Q: The target is a stage 0 sporulation protein A homolog from Bacillota, possibly just one domain of it: MKILLFDDHRIFGESLSKLLEDWDAISICHYVSNETEFWNILSVDEWDIVLLDVNLRDQSKNSGIDLIEKIYNKKPKTKVAMLSSYDMPVYRQEALKRGAVSYIDKSASADELVKKLTAISKGHKSTTPPLLDPLTDREAEIIKAIGTGKTKHEIAQELYISERTLYNHIQSIYDKLGAKNAIEAYNKAIALGYITPLI
The starting binder is a nanobody: EVQLVESGGGLVQAGGSLGLSCSASGLTFSESSMGWYRQAPGKQREFVARIRYKGKIDYADTVKGRFTISRDNAKNTVYLQMNSLKPEDTAVYYCSSLGKGSGIYWGQGTLVTVSS

The two are predicted to dock like this:
């Protein structure tokens, strides 16, 4: 199978691609470190699997997840598998909804990774239970804003809602997350992937 | 600056043979995966053959058993020996290189015409 690895962390990408190429099942694993080179290589060859890092642009951005649909538009036969240091349920669910066939932890051994890639090449896909009672887009905006230290007055102003409406959203967030206060809600939102940690 | 220069293209009769070569400069050849692609008039560029820096070789199914890729790291040169040529092999043949963490580099191409 032919694998294209896109990860902006050069030492990891170079090491993983070398390691994967030692398996007979993998005819080539080519590593690219930036999006321009990724699109150039994707367009001129046929790849069985794109291994795609979730956090391509540093920090809390979901730039890898944003690429899934663009890759399928260009190469509908190529399978996209996400590769991440964090298994956050919100990120995993979003990636699978956009058409990723798997969401793989970077802590996996080379043997485990090759077994997963082989299964993907044979048509297996990851199944994941849906989130129970997910936050709405508005609720996700609010929990992020609380984390920045804005007051309830400031948040209500920015979202063009009353403070009463904001209170109702906050209570819904607490109920959905099973949280008793803002600190607990914020920590659970991080653990689920609604808020990306700064590190 | 990476430069890839193909040579050996020309006109050949069906069933004949032709050898292509590609000289590479401006790269670390021993660490590069070298390959050949081709583009027929009105078609997309397609993969022909690759020889990886570790020596593993891949061929397109359409050329298996007829074409042979090889490399000489001392001369920074990759070769494509084409035997049992068919009119369908008529194309511009491009040398390519893939370095680690880099994109693909292309030569200018050499025309191969196979007459029936």
């Amino acid at each position: 199978m032919k694998i294209l690895l896109f990860d902006d962390h050069r030492i990891f990408g170079e090491s993983l691609s070398k390691l994967l190429e030692d398996w007979d099942a993998i005819s080539i694993c080519h590593y690219v470190s930036n999006e321009t080179e990724f699109w150039n290589i994707l367009s001129v060859d046929e790849w069985d699997i794109v291994l795609l890092d979730v956090n391509l642009r540093d920090q809390s951005k979901n730039s890898g997840i944003d690429l899934i649909e663009k890759i399928y538009n260009k190469k509908p036969k190529t399978k996209v598998a996400m590769l991440s240091s964090y298994d956050m349920p919100v990120y995993r669910q979003e990636a699978l909804k956009r058409g990723a066939v798997s969401y793989i932890d970077k802590s996996a051994s080379a043997d485990e990774l090759v077994k997963k890639l082989t299964a993907i090449s044979k048509g297996h896909k990851s199944t994941t239970p849906p989130l129970l009672d997910p936050l709405t887009d508005r609720e996700a905006e609010i929990i992020k804003a609380i984390g920045t230290g804005k007051t309830k007055h400031e948040i209500a102003q920015e979202l063009y809602i009353s403070e009463r409406t904001l209170y109702n959203h906050i209570q819904s967030i607490y109920d959905k997350l099973g949280a008793k206060n803002a600190i607990e809600a914020y920590n659970k939102a991080i653990a689920l992937g609604y808020i990306t940690p700064l590190i | 600056e990476v430069q890839l220069v193909e040579s050996g293209g020309g006109l050949v009769q069906a069933g004949g043979s032709l050898g292509l070569s590609c000289s590479a400069s401006g790269l670390t050849f021993s660490e590069s995966s070298m390959g050949w692609y081709r583009q027929a008039p009105g078609k997309q560029r397609e993969f022909v053959a690759r020889i990886r820096y570790k020596g593993k070789i891949d061929y397109a199914d359409t050329v298996k058993g007829r074409f042979t890729i090889s490399r000489d790291n001392a001369k920074n040169t990759v070769y494509l020996q084409m035997n049992s040529l068919k009119p369908e092999d008529t194309a511009v043949y491009y040398c390519s290189s893939l370095g680690k963490g880099s994109g693909i580099y292309w030569g200018q191409g050499t025309l191969v015409t196979v007459s029936s």
What is the site like?

A: It centres on target strand residues Ile28 to Val32. Nearby helices carry charged residues such as Arg10, Glu14, Lys18, Glu21, Asp22 and Glu37, along with hydrophobic Ile41 and Val44. Both chains are numbered sequentially, with no antibody numbering scheme. All structures and outcomes here are predictions, so experiments could show different effects on binding.

Q: How does Lys56Phe/Lys100Glu compare with the start?

A: It ranks worse. The mutations make binder position 56 in CDR2 aromatic and reverse a charge in CDR3. Neither this candidate nor the start is placed reliably on the target, so contacts offer no explanation.

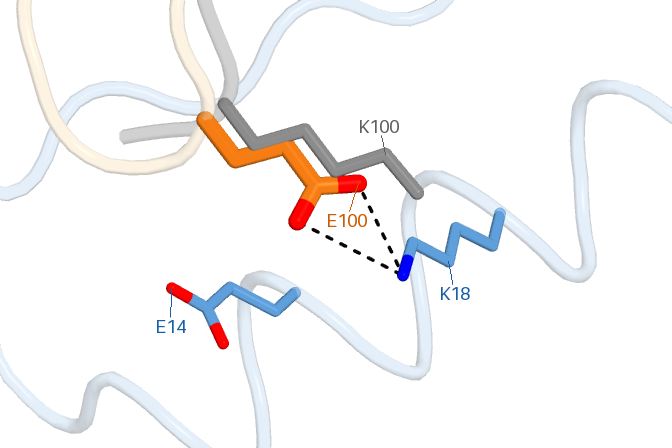
Lys100Glu near target Glu14 and Lys18, with the old side chain gray, the new one orange and target residues blue. Dashes in these pictures mark polar contacts in a single prediction; only those that persist from model to model count as bonds in the text.

Q: What about Asp58Gly/Gly99Tyr?

A: This also ranks worse. CDR2 loses an acid and CDR3 gains a bulky ring, but the placement stays too uncertain to interpret.

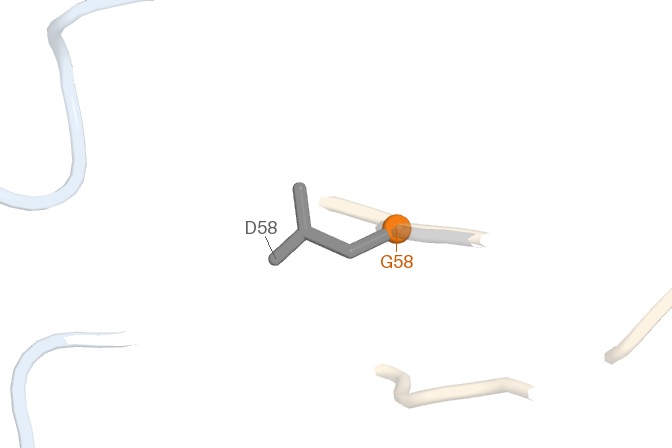
Asp58Gly, with the old binder laid onto the new pose and no target residue close enough to draw.

Q: And Ser102Gly/Gly103Lys, both in CDR3?

A: The candidate ranks below the start. Shifting the glycine and adding a positive charge still gives no dependable pose, and the start remains the current lead.

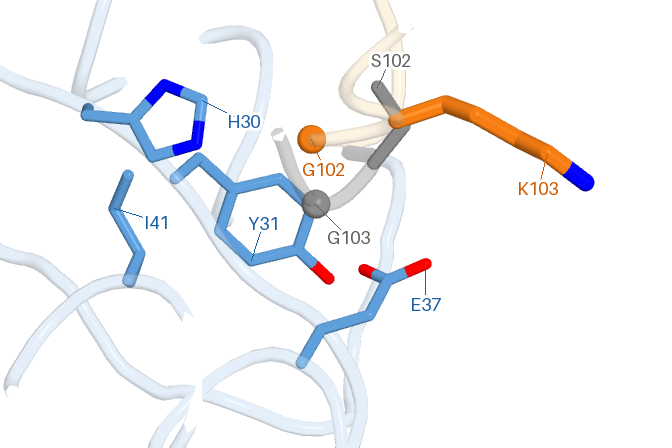
Ser102Gly/Gly103Lys with target His30, Tyr31, Glu37 and Ile41.

Q: What does Lys100Gln do?

A: It ranks better and becomes the current lead. A defined pose emerges, in which the binder's Gln100 hydrogen-bonds to target Ser17 and to the backbone of Cys29 and Tyr31. An amide can both donate and accept hydrogen bonds, which may help anchor CDR3 against this strand.

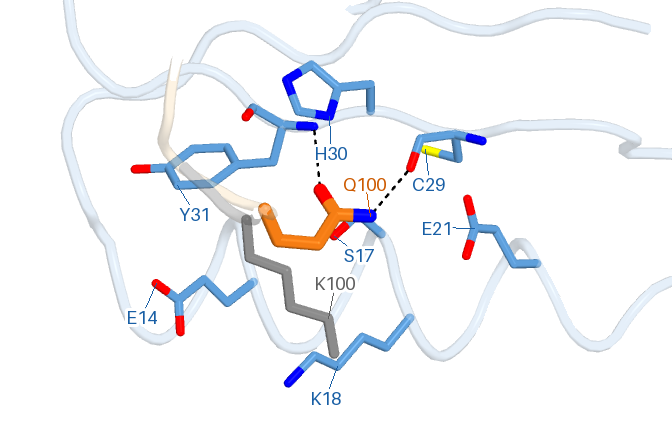
Lys100Gln with target Ser17, Cys29, Tyr31 and their neighbours.

Q: How does Gly99Lys/Gly101Phe fare on that background?

A: It ranks far worse. In the current lead, Gly99 grazes target His30, while the backbone of Gly101 hydrogen-bonds to Arg10 and to the backbone of Tyr31. With both glycines replaced, the pose becomes uncertain again. The loop may need their small size or flexibility, though this pair cannot show which mutation is responsible.

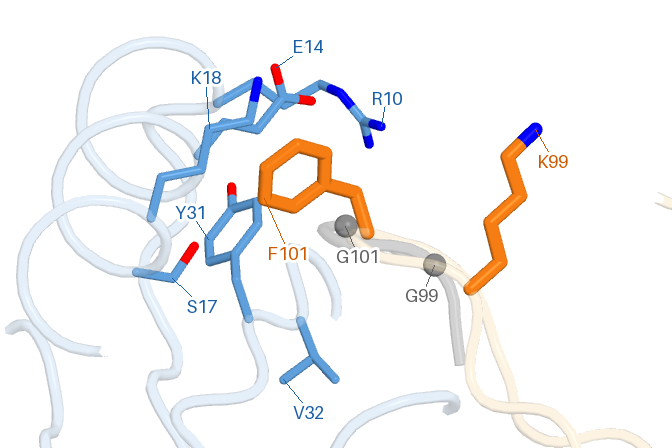
Gly99Lys/Gly101Phe with target Arg10, Glu14, Tyr31 and their neighbours.

Q: What comes of Leu98Met in CDR3?

A: The ranking improves, and Met98 is carried forward. Leucine rests against target His30, whereas methionine keeps that contact and also reaches Ile41. Its longer, unbranched side chain seems suited to spanning the gap between strand and helix.

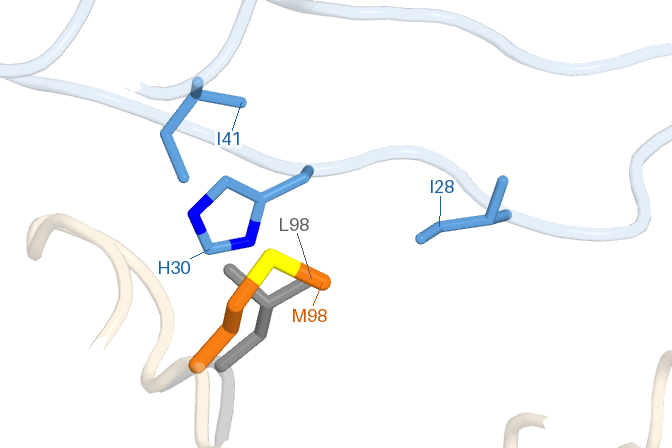
Leu98Met with target Ile28, His30 and Ile41.

Q: And Arg52Lys in CDR2?

A: That ranks worse. The binder's Arg52 forms a salt bridge with target Glu21, lies against Ile28 and hydrogen-bonds to the Cys29 backbone. Lysine keeps only the Ile28 contact and bonds to the Ser27 backbone instead. Binder Arg50 is no longer close to the like-charged target Lys2, but that apparently does not compensate.

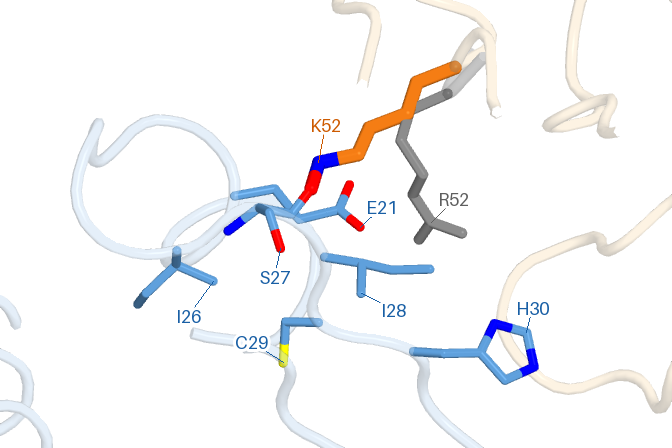
Arg52Lys with target Glu21, Ser27, Ile28, Cys29 and their neighbours.

Q: What happens with Gly103Leu?

A: It falls below the current lead. The backbone of Gly103 hydrogen-bonds to target Glu37, while leucine only leans against that acid. Binder Met98 also loses Ile41, and Ser102 loses its backbone bond to His30, suggesting that the bulk displaces this stretch of CDR3.

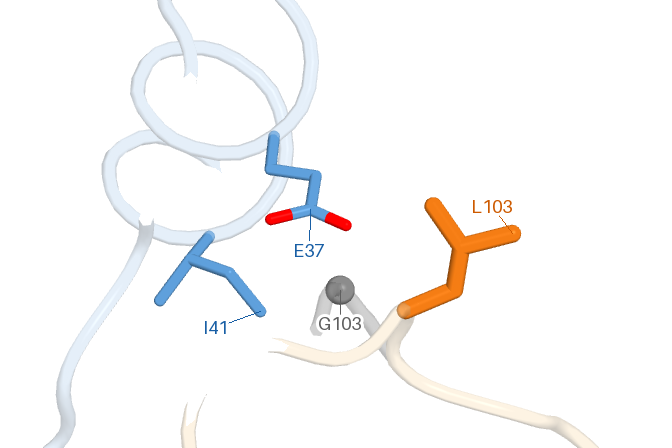
Gly103Leu with target Glu37 and Ile41.

Q: How about Arg52Leu?

A: This candidate ranks better and takes over as the current lead. Leucine gives up the salt bridge and the Cys29 bond, and nestles against target Glu21 and Ile28. Binder Gln100 gains contact with Lys18, although Met98 loses Ile41. Arg50 again ends up clear of Lys2, but that also happens with lysine, so it cannot explain the gain alone. A compact hydrophobic group probably fits here well enough to make the charge dispensable.

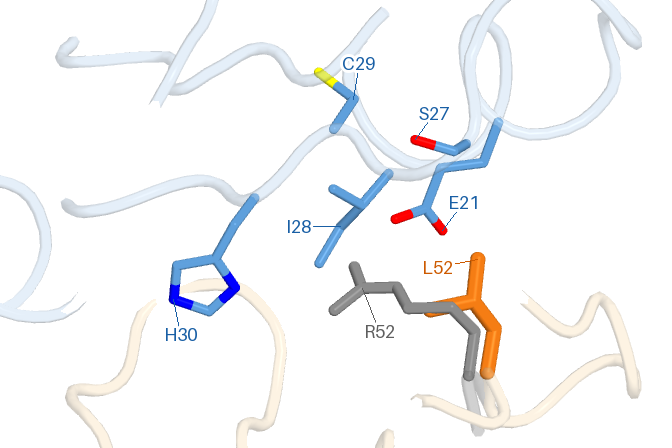
Arg52Leu with target Glu21, Ile28 and their neighbours.

Q: What is the effect of Gly101Leu?

A: The ranking is far worse. Leucine touches target Glu14, but glycine's backbone pairing with Tyr31 disappears. Binder Gln100 loses its bonds to Glu21 and the Cys29 backbone, and Tyr53 comes away from Lys18. A side chain here seems to pry the loop off the strand.

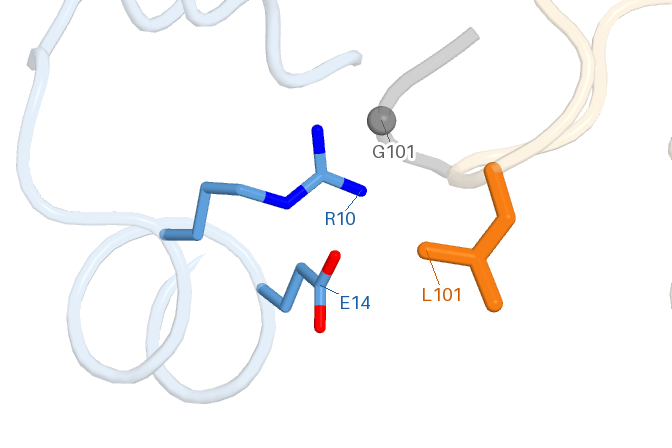
Gly101Leu with target Arg10 and Glu14, the old binder laid onto the new pose.

Q: And Lys54Thr/Gln100Ser?

A: It ranks far worse than the current lead. Lys54 in CDR2 forms a salt bridge with target Asp22, while threonine makes no lasting contact. Gln100 bonds to Ser17, Glu21 and the Cys29 and Tyr31 backbone, and lies along Lys18, whereas serine only brushes Glu14, Ser17 and Tyr31. Binder Gly101 picks up bonds to Ser33, evidently too little in return. Both replacements look too short, but their effects cannot be separated.

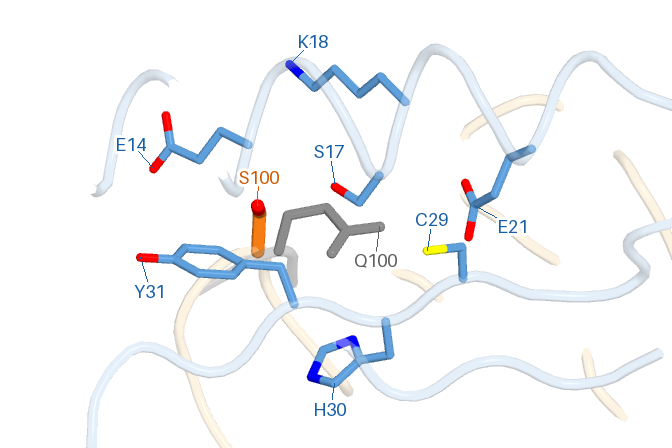
Gln100Ser with target Ser17, Glu21, Cys29, Tyr31 and their neighbours.

Q: Where does Ile57Thr/Gly99Lys land?

A: It ranks better, and both mutations join the current lead. Position 57 in CDR2 has no persistent target contact either way, and Lys99 merely grazes His30, as glycine does. Elsewhere, binder Met98 regains Ile41 and Tyr53 loses Lys18. These contacts do not clearly explain the gain or credit either mutation. Lysine is tolerated at 99 here, however, which points toward Gly101Phe as the likelier problem in the earlier pair.

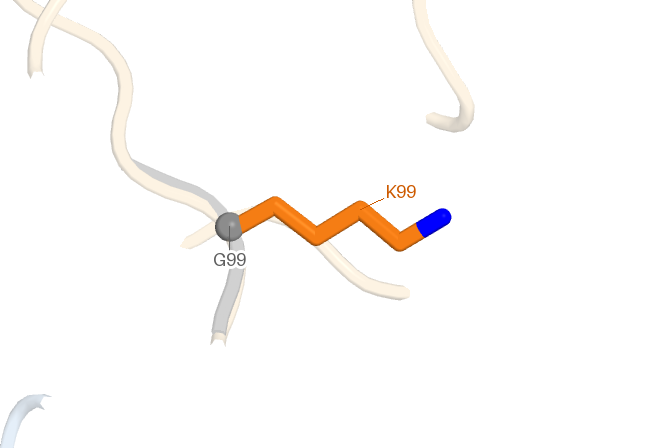
Gly99Lys, with no target residue close enough to draw.

Q: What does Ser32Asn in CDR1 do?

A: The ranking stays about the same, so the mutation is not kept. Neither side chain holds a contact with the target. Binder Tyr37 gains Val44 while Met98 loses Ile41, possibly an even trade.

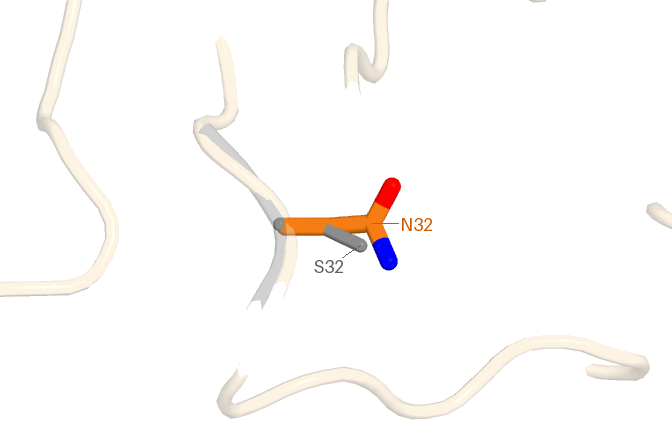
Ser32Asn, with no target residue near enough to show.

Q: And Ser32Asn/Ser102Gly?

A: It is roughly level with the current lead, which stays in place. Asn32 still does not engage the target. Position 102 bonds to target His30 through its backbone, which glycine can do too, so the serine hydroxyl appears unnecessary.

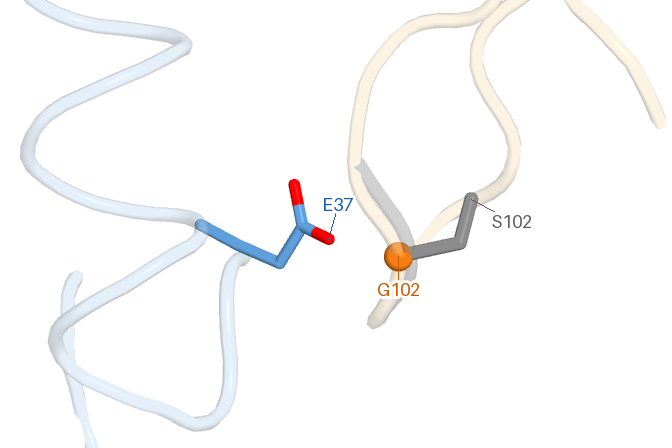
Ser102Gly with target Glu37.

Q: What about Thr28Ile in CDR1?

A: There is little change in rank, and it is not carried forward. Neither threonine nor the more hydrophobic isoleucine makes steady contact. Binder Asp58 gains a hydrogen bond to target Ser27, while Gly103 loses its bond to Glu37.

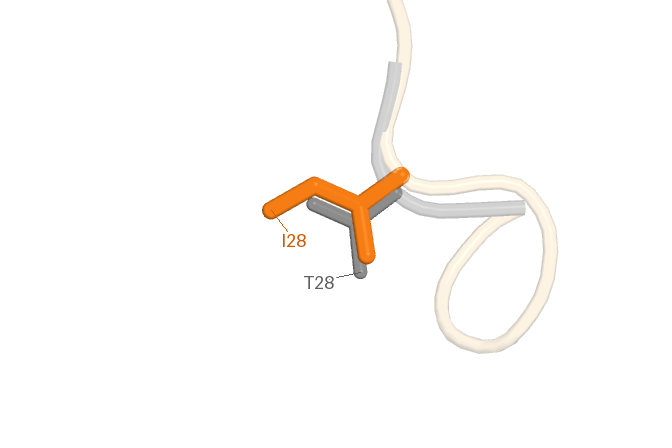
Thr28Ile, with no target residue within drawing range.

Q: How does Gly101Arg rank?

A: Worse than the current lead. Arginine keeps the backbone pairing with target Tyr31, lies against Arg10, Glu14 and Tyr31, and forms a salt bridge with Glu14. But glycine's backbone bond to Arg10 is lost, and positive charges now sit close together. Although binder Asp58 gains a bond to Ser27, Gln100 loses Ser17 and Lys18, and Met98 loses Ile41. As with leucine, the added bulk seems to unsettle neighbouring contacts.

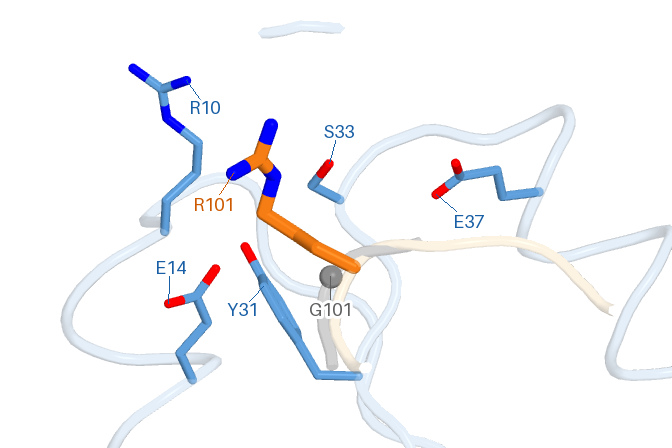
Gly101Arg with target Arg10, Glu14, Tyr31, Ser33 and Glu37.

Q: And Gln100Lys?

A: It ranks about the same, and Gln100 stays. Lysine gives up the hydrogen bonds to target Ser17 and the Tyr31 backbone, but keeps the one to Cys29, lies along Ser17 and Lys18, and forms a salt bridge with Glu21. Glutamine's advantage in the starting design therefore seems to depend on the surrounding sequence.

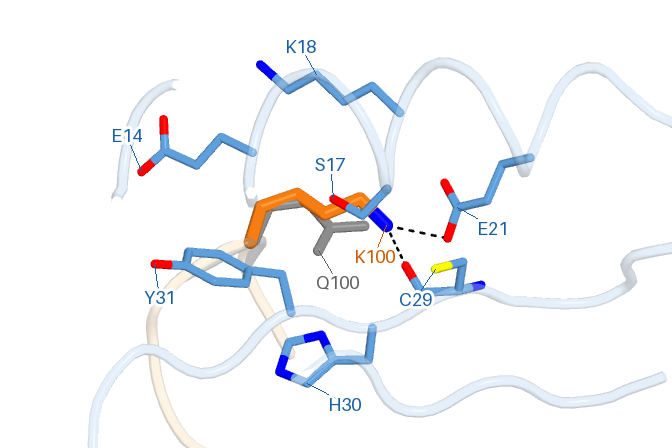
Gln100Lys with target Ser17, Lys18, Glu21, Cys29 and their neighbours.

Q: Which design is best overall?

A: The one carrying Arg52Leu/Ile57Thr/Leu98Met/Gly99Lys/Lys100Gln. It ranks far better than the start, and its interface is predicted with confidence. Its sequence is: EVQLVESGGGLVQAGGSLGLSCSASGLTFSESSMGWYRQAPGKQREFVARILYKGKTDYADTVKGRFTISRDNAKNTVYLQMNSLKPEDTAVYYCSSMKQGSGIYWGQGTLVTVSS

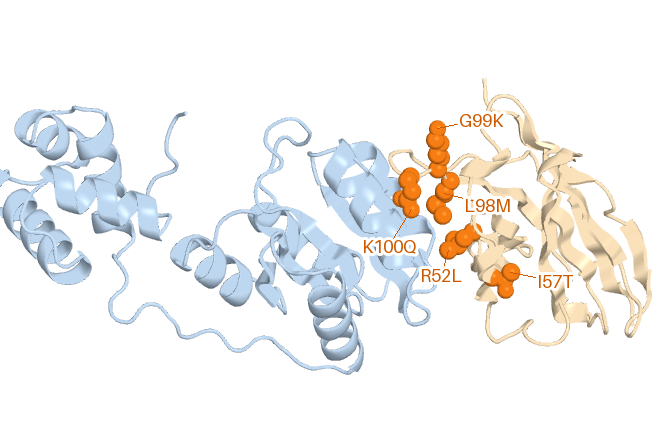
The final complex, with the target pale blue, the binder pale orange and side chains that differ from the start as orange spheres.

Q: What does this target want from a binder?

A: The predictions favor a CDR3 lying close along the target's Cys29 to Tyr31 strand. Binder position 100 suits a long polar side chain, glutamine or, in the final background, lysine, that reaches Glu21 and the strand backbone. Positions 101 to 103 bond through their backbone, with glycine preferred at 101 and 103, and serine or glycine acceptable at 102. Hydrophobic groups cover the adjoining patch: Met98 meets target His30 and Ile41, Ile104 meets Ile41, and framework Trp106 meets Val44.

In CDR2, the predictions favor leucine at 52, against target Glu21 and Ile28. Around it, binder Arg50 pairs with Asp45, Lys54 pairs with Asp22, Lys56 bonds to the backbone of Glu21, Trp23 and Ile26, and Asp58 rests against Ser27, though none of these is tested alone.

The changes to avoid, by these predictions, are bulky side chains at 101 or 103, lysine at 52, and shortening 54 and 100 together. The mutations tried in CDR1 make little difference.